# Side-chain choices for a minibinder against a bacterial DUF2442 protein

A loop tyrosine stood out on this bacterial DUF2442 domain-containing protein, its ring surrounded by hydrophobic side chains of a 63-residue helical minibinder. The structures and binding outcomes described here were all computed, not measured.

Target sequence: MKKVHKIGNLSFTEKELIIIVDNKEYTFNLSTISDKLAHATEAERYKYNISPSGYGIHWPLLDEDLSIDGLLGIKHFPIKIKNAVAT

Starting binder: SEKEFDKLVNQFEEVKNSKEKKEAGKIILENVLAIFSGAIIFKSSELFDRVESLISKILKVIQ

Backbone model:
Amino acid sequence: MKKVHKIGNLSFTEKELIIIVDNKEYTFNLSTISDKLAHATEAERYKYNISPSGYGIHWPLLDEDLSIDGLLGIKHFPIKIKNAVAT
Amino acid sequence: SEKEFDKLVNQFEEVKNSKEKKEAGKIILENVLAIFSGAIIFKSSELFDRVESLISKILKVIQ
């Protein structure tokens, strides 16, 4: 159905995360994004849960959460739903 | 923050059955993403499932 992102396969080199988001491949240095992932074992790195909407990824053995928009640098600006309803 | 997220949950519950639900849902989704995309890593892992639940509910409404 509708998703925030389509997240494809994750893979790792010794120092990098390689991830497919919306059919595009991105590579990130792990020490830049997460010290926990940078120092994790291969078993810890590959045990992850991708959220069904594609907003983020959770690593249960590291207790680490990754925001996809944060990773890609996609900015969202808060919008006031309404202020005038107060009567 | 978790307080800001709780406000968005309540806002969605108020509008999810209204005729404005699609437009309000798009705004609420943008605000959820603004909270949880402000940093690459965030420390509230118990919120991970709660955030997913809200996003999924909004996505069903706005399509």
């Amino acid at each position: 159905m509708k998703k925030v992102h389509k997240i494809g396969n994750l893979s790792f080199t010794e120092k990098e995360l390689i991830i497919i988001v919306d059919n595009k491949e991105y590579t990130f240095n792990l020490s830049t994004i997460s010290d926990k992932l940078a120092h994790a074992t291969e078993a810890e790195r590959y045990k992850y849960n991708i959220s069904p909407s594609g907003y983020g990824i959770h690593w249960p053995l590291l207790d680490e959460d990754l925001s996809i928009d944060g990773l890609l640098g996609i900015k969202h600006f808060p919008i006031k739903i309404k202020n005038a309803v107060a009567t | 923050s978790e307080k800001e997220f709780d406000k968005l949950v309540n806002q969605f519950e108020e509008v999810k059955n209204s005729k404005e639900k699609k437009e309000a849902g798009k705004i609420i989704l943008e605000n959820v993403l603004a909270i949880f995309s402000g940093a690459i890593i965030f420390k509230s892992s118990e919120l991970f499932d709660r955030v997913e639940s809200l996003i999924s509910k909004i996505l069903k409404v706005i399509q």

That tyrosine, target Y55, faced binder helix 3. Helix 2 lay along target H76 to I81, and the loop between these helices made backbone hydrogen bonds with target strand residues D65 and S67. Each variant was made from, and compared with, the template, meaning the best binder so far.

## 1. Q63F

Q63F left the prediction about level. The binder's last residue leaned on target K2 as either glutamine or phenylalanine, so the ring found no new partner.

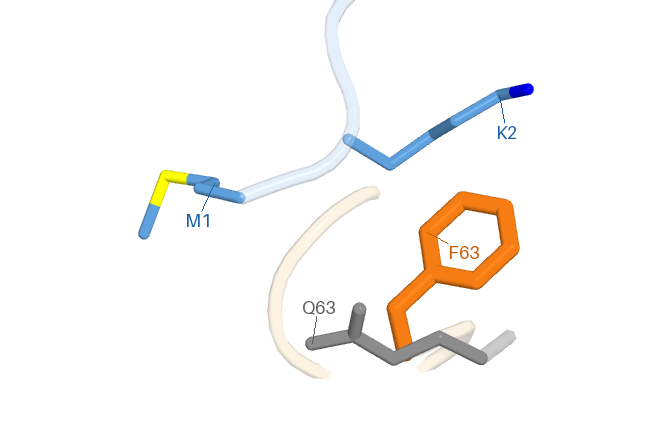
Q63F beside target M1 and K2, with the old side chain gray, the new one orange and target residues blue. Only one of the repeated predictions is pictured each time, with dashes for its possible hydrogen bonds; the description keeps to bonds found in a majority of the models.

## 2. E52Q

With E52Q in helix 3, the modelled interface held roughly steady. Glutamine kept touching target S51 and P52 but lost glutamate's hydrogen bonds to S53. A new hydrogen bond from binder S45 to target D65 may have compensated.

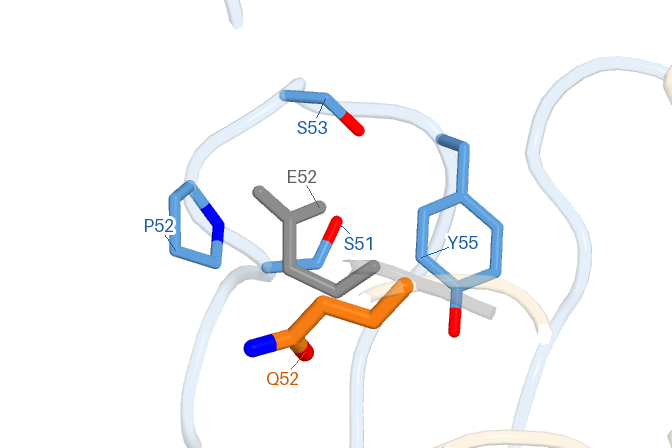
E52Q with target S51, P52, S53 and Y55.

## 3. I41F

The loop substitution I41F roughly tied with the template. Isoleucine had rested against target S34, E64 and L66, and phenylalanine also reached I33, L37, W59 and D65. Wider contact brought no net gain, perhaps because binder F42 lost target S67 and binder S45 lost its hydrogen bond to target D63.

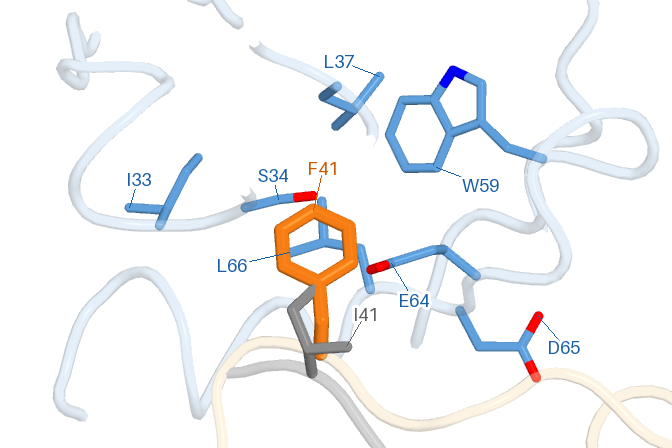
I41F among target I33, S34, L37, W59 and E64 to L66.

## 4. E30I

E30I came out far behind in the prediction. This helix 2 glutamate had hydrogen-bonded to target H76 while lying against H76 and I79. Isoleucine cannot make that bond, a plausible cause, but the binder could not be placed reliably enough to read new contacts.

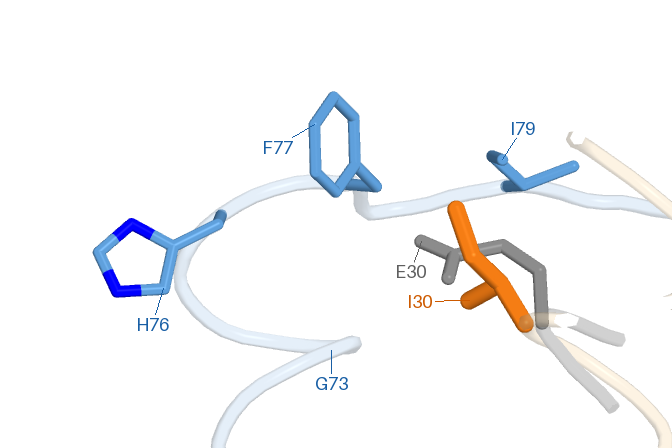
E30I near target G73, H76, F77 and I79.

## 5. I41T

I41T improved the modelled interface greatly and became the template. Threonine kept target E64 and L66 but let go of S34. Elsewhere, binder L33 traded target V4 for Y55, binder A34 gained target F77, and binder I27 gained target A84. A smaller, more polar loop residue may have let helix 2 settle differently, although binder F36 lost its backbone hydrogen bond to target S67.

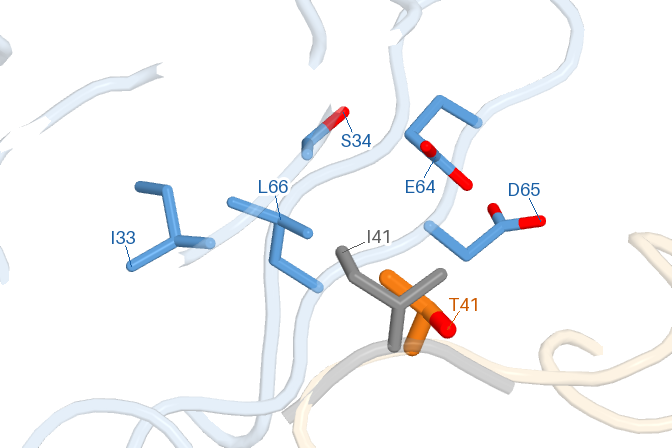
I41T with target I33, S34 and E64 to L66.

## 6. E30L

E30L was predicted to destabilize the complex severely. Leucine only grazed target H76 and I79, and the hydrogen bond to H76 disappeared. Together with E30I, this suggested that hydrophobic bulk could not replace glutamate's polar tip.

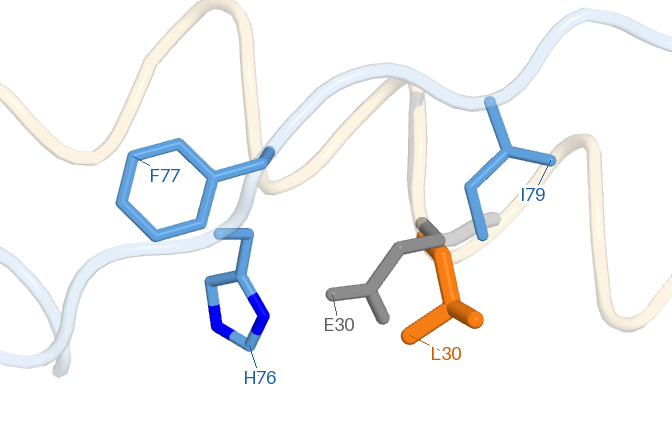
E30L facing target H76, F77 and I79.

## 7. N31L

By the score, N31L was inferior. In helix 2, asparagine had touched target P78 and I79 and hydrogen-bonded to the I79 backbone, whereas leucine retained only P78. Binder Q11 and I27 also lost target I81, so the bond probably helped hold this target segment in place.

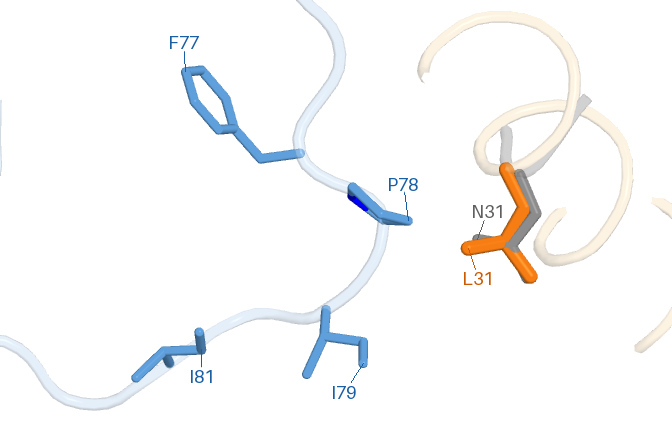
N31L alongside target F77, P78, I79 and I81.

## 8. I55P and Q63N

Combining I55P with Q63N put the variant far behind in the prediction, with no dependable bound arrangement. Binder I55 had sat against target S53 and Y55, while binder Q63 merely brushed target M1 and K2. Proline disrupting helix 3 was the likelier cause, but neither substitution was tested alone.

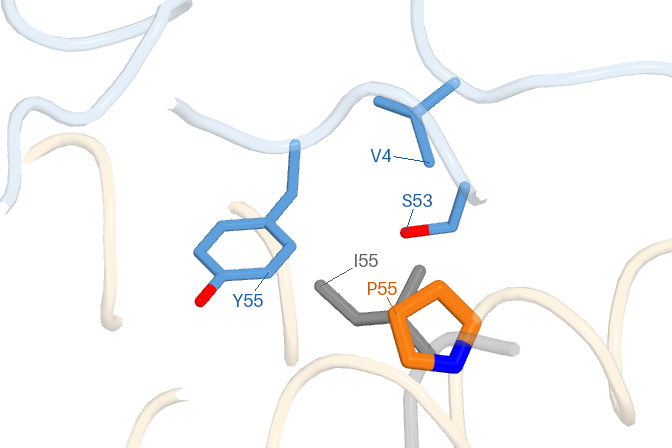
I55P near target V4, S53 and Y55.

## 9. N31Q and L59I

With N31Q and L59I, the modelled interface deteriorated. The longer glutamine touched target P78 and I81 but missed the I79 backbone hydrogen bond. Isoleucine in helix 3 kept target K2 and K3 but lost S53. The missing bond echoed N31L, though either substitution could have contributed.

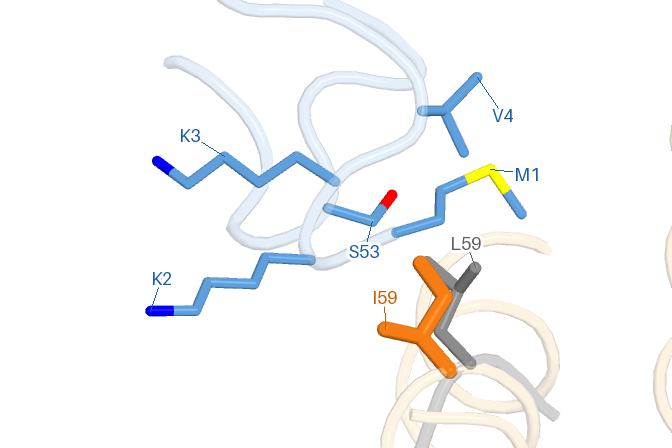
L59I with target M1 to V4 and S53.

## 10. I62E

I62E, at the end of helix 3, scored as inferior to the template. Isoleucine had no lasting partner, and glutamate formed a salt bridge with target K2. Losses elsewhere, including the hydrogen bond from binder S37 to the target H76 backbone, may have outweighed the new charge pair.

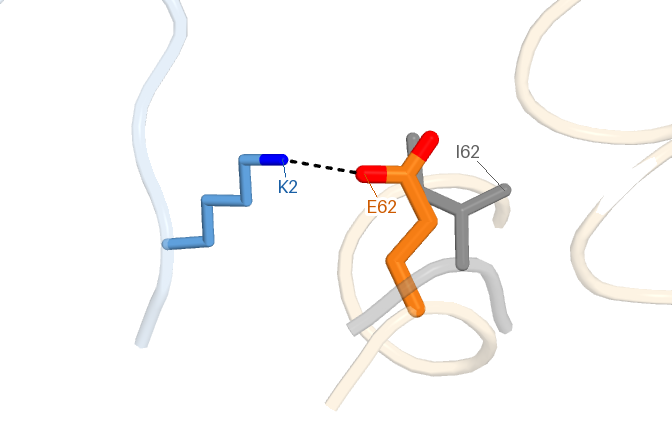
I62E beside target K2.

## 11. S37D

The loop substitution S37D was predicted to destabilize the complex. Serine had hydrogen-bonded to the target H76 backbone, while aspartate only skimmed target I74, K75 and H76. A carboxylate cannot donate a hydrogen bond as a hydroxyl can, which may explain the loss.

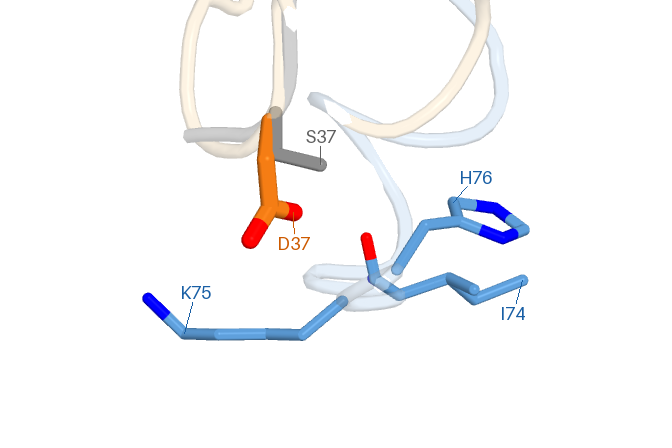
S37D next to target I74, K75 and H76.

## 12. N31D and S45E

N31D with S45E was far inferior by the score. Aspartate preserved the hydrogen bond to the target I79 backbone but no longer nestled against that residue. Binder S45 had hydrogen-bonded to target D63 and D65; glutamate bonded to target H58 instead and brought its negative charge near D63. Repulsion was a reasonable suspect, though the two effects were not separated.

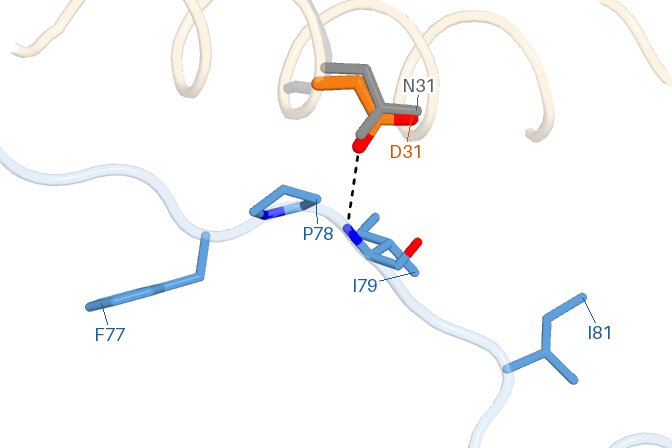
N31D with target F77, P78, I79 and I81.

## 13. A39I

A39I came out ahead in the prediction and joined I41T in the template. Both side chains at this loop position made only glancing contact with target S67 and G70, and neighboring binder I40 and F42 lost some packing. The contacts did not explain the gain.

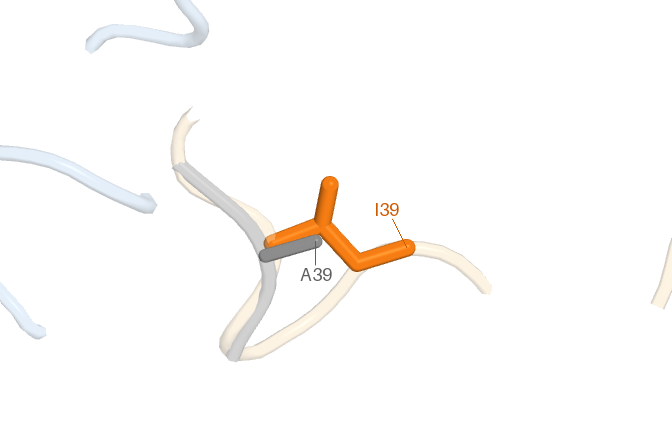
A39I, with no target residue close enough to draw.

## 14. I28H and F42V

The modelled interface deteriorated sharply with I28H and F42V. Histidine lost isoleucine's faint touch on target I81. Valine kept the backbone hydrogen bond to target D65 but lost Y55, as did binder L33. Removing the ring beside the tyrosine may have mattered, although this pair could not establish that.

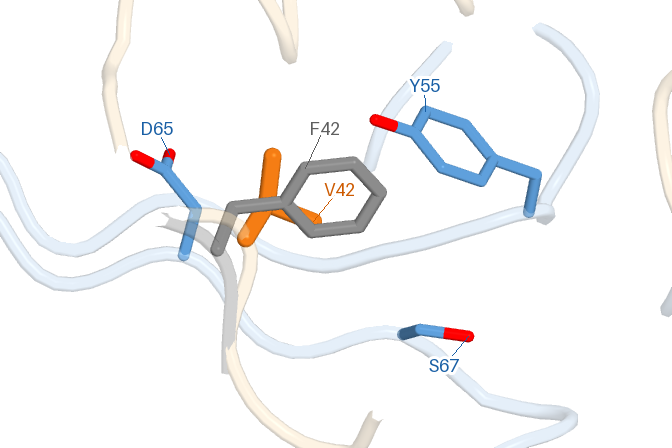
F42V near target Y55, D65 and S67.

## 15. I40K

I40K fell behind the template in the prediction. This loop residue's backbone still bonded to target S67, and its side chain still met target G70 while exchanging L71 for I33. Such nonpolar surroundings probably suited isoleucine better than a charged lysine.

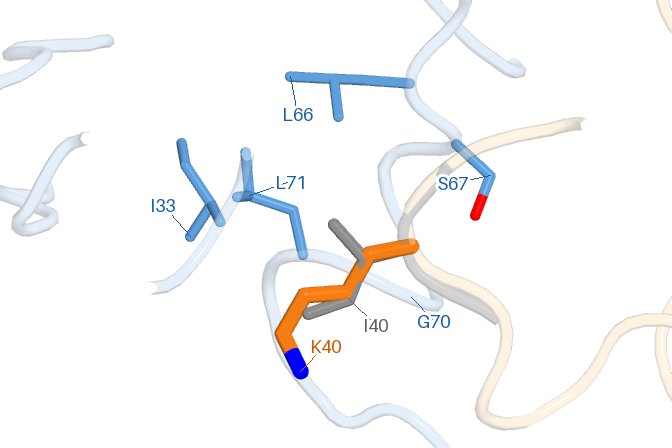
I40K among target I33, L66, S67, G70 and L71.

## 16. G38W

For G38W, the prediction was a strongly destabilized complex. Tryptophan, like glycine, hardly reached target K75, and nearby binder residues even gained contacts, so the interface offered no clear explanation. The loop may have needed a backbone shape that glycine adopts more easily.

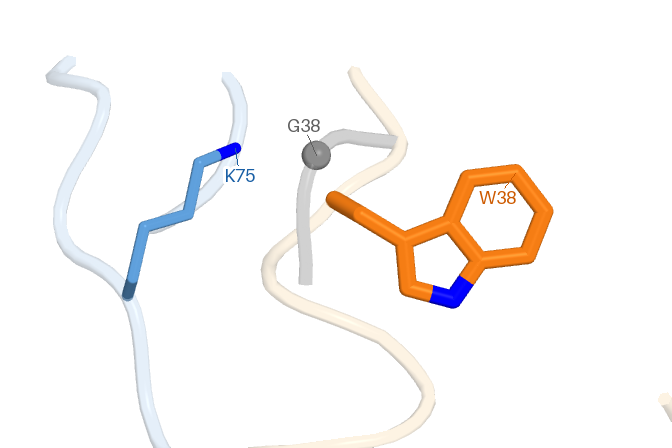
G38W beside target K75.

## 17. I35L and E52D

Together, I35L and E52D were superior by the score, and both entered the template. Binder position 35, in helix 2, had no consistent target partner before or after. Aspartate kept the hydrogen bonds to target S51 and S53 while releasing P52, and binder S56 gained a bond to the target S53 backbone. The shorter acid may have drawn helix 3 closer to that loop, but neither substitution could be credited alone.

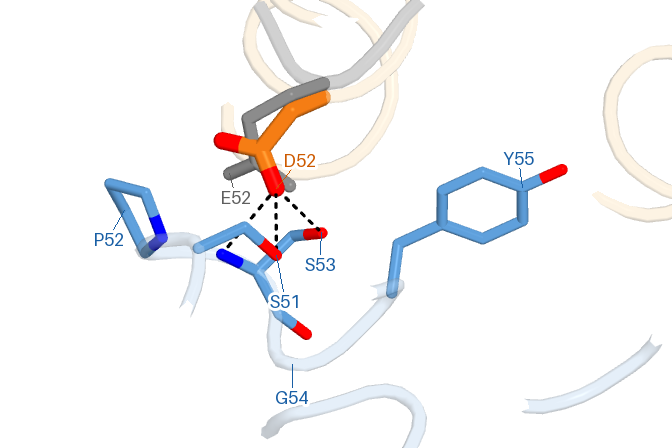
E52D against the target loop from S51 to Y55.

## 18. F42K

F42K made the modelled interface deteriorate greatly. Phenylalanine's contact with target Y55 and backbone bond to D65 gave way to marginal contacts with target K36, D63 and E64. Binder I40 lost its backbone bond to target S67, while binder K43 paired with target D63. This suggested that the loop slipped along the strand.

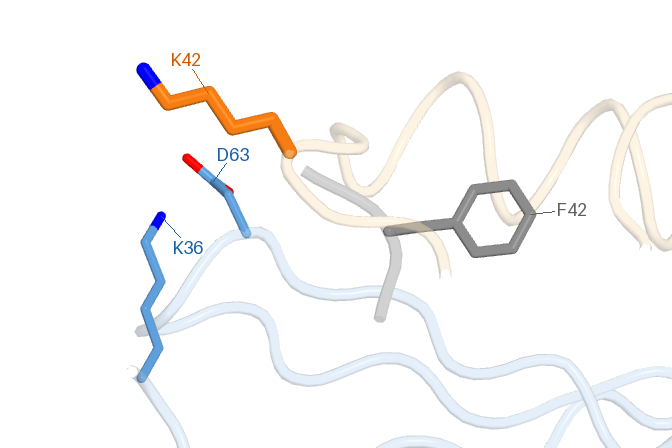
F42K near target K36 and D63, with the old binder laid onto the new pose.

## 19. D49K

D49K made essentially no difference to the prediction and was not kept. Neither side chain at this helix 3 position engaged the target steadily, which probably explained why reversing the charge was tolerated.

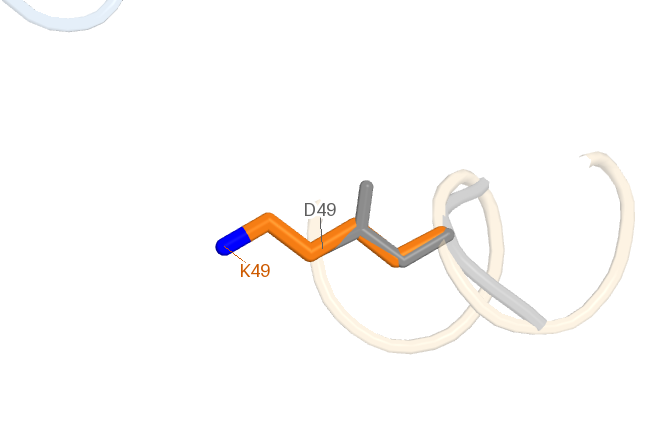
D49K, with no target residue within drawing distance.

## The resulting binder and what the target favored

The best design carried I35L, A39I, I41T and E52D. It came out far ahead of the start in the prediction, with a confidently modelled interface.

Final binder: SEKEFDKLVNQFEEVKNSKEKKEAGKIILENVLALFSGIITFKSSELFDRVDSLISKILKVIQ

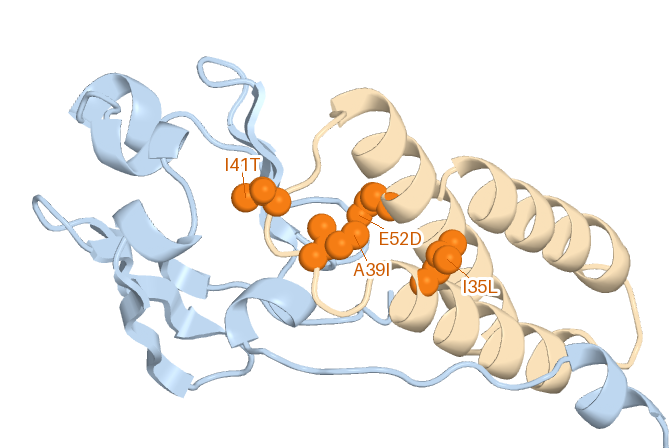
The whole final complex, with the target pale blue, the binder pale orange and side chains that differ from the start as orange spheres.

Along target H76 to I79, the predictions favored precise hydrogen-bonding side chains on the binder: glutamate at 30, asparagine at 31 and serine at 37. Around target Y55, the best model placed hydrophobic binder residues L33, F42, F48, V51 and I55, with the clearest evidence for the ring at 42. Binder S45 offered a small hydroxyl to target D63 and D65, and binder D52 and S56 bonded to the target's S53 loop.

In the binder loop, the predictions favored glycine at 38, isoleucine at 39 and 40, and threonine at 41, with the backbone pairing to the target strand intact. They disfavored aliphatic replacements at binder 30 or 31, aspartate at 37, bulk at 38, lysine at 40 or 42, and glutamate at 62. Paired substitutions also cautioned, less directly, against an acid at 45 and proline at 55.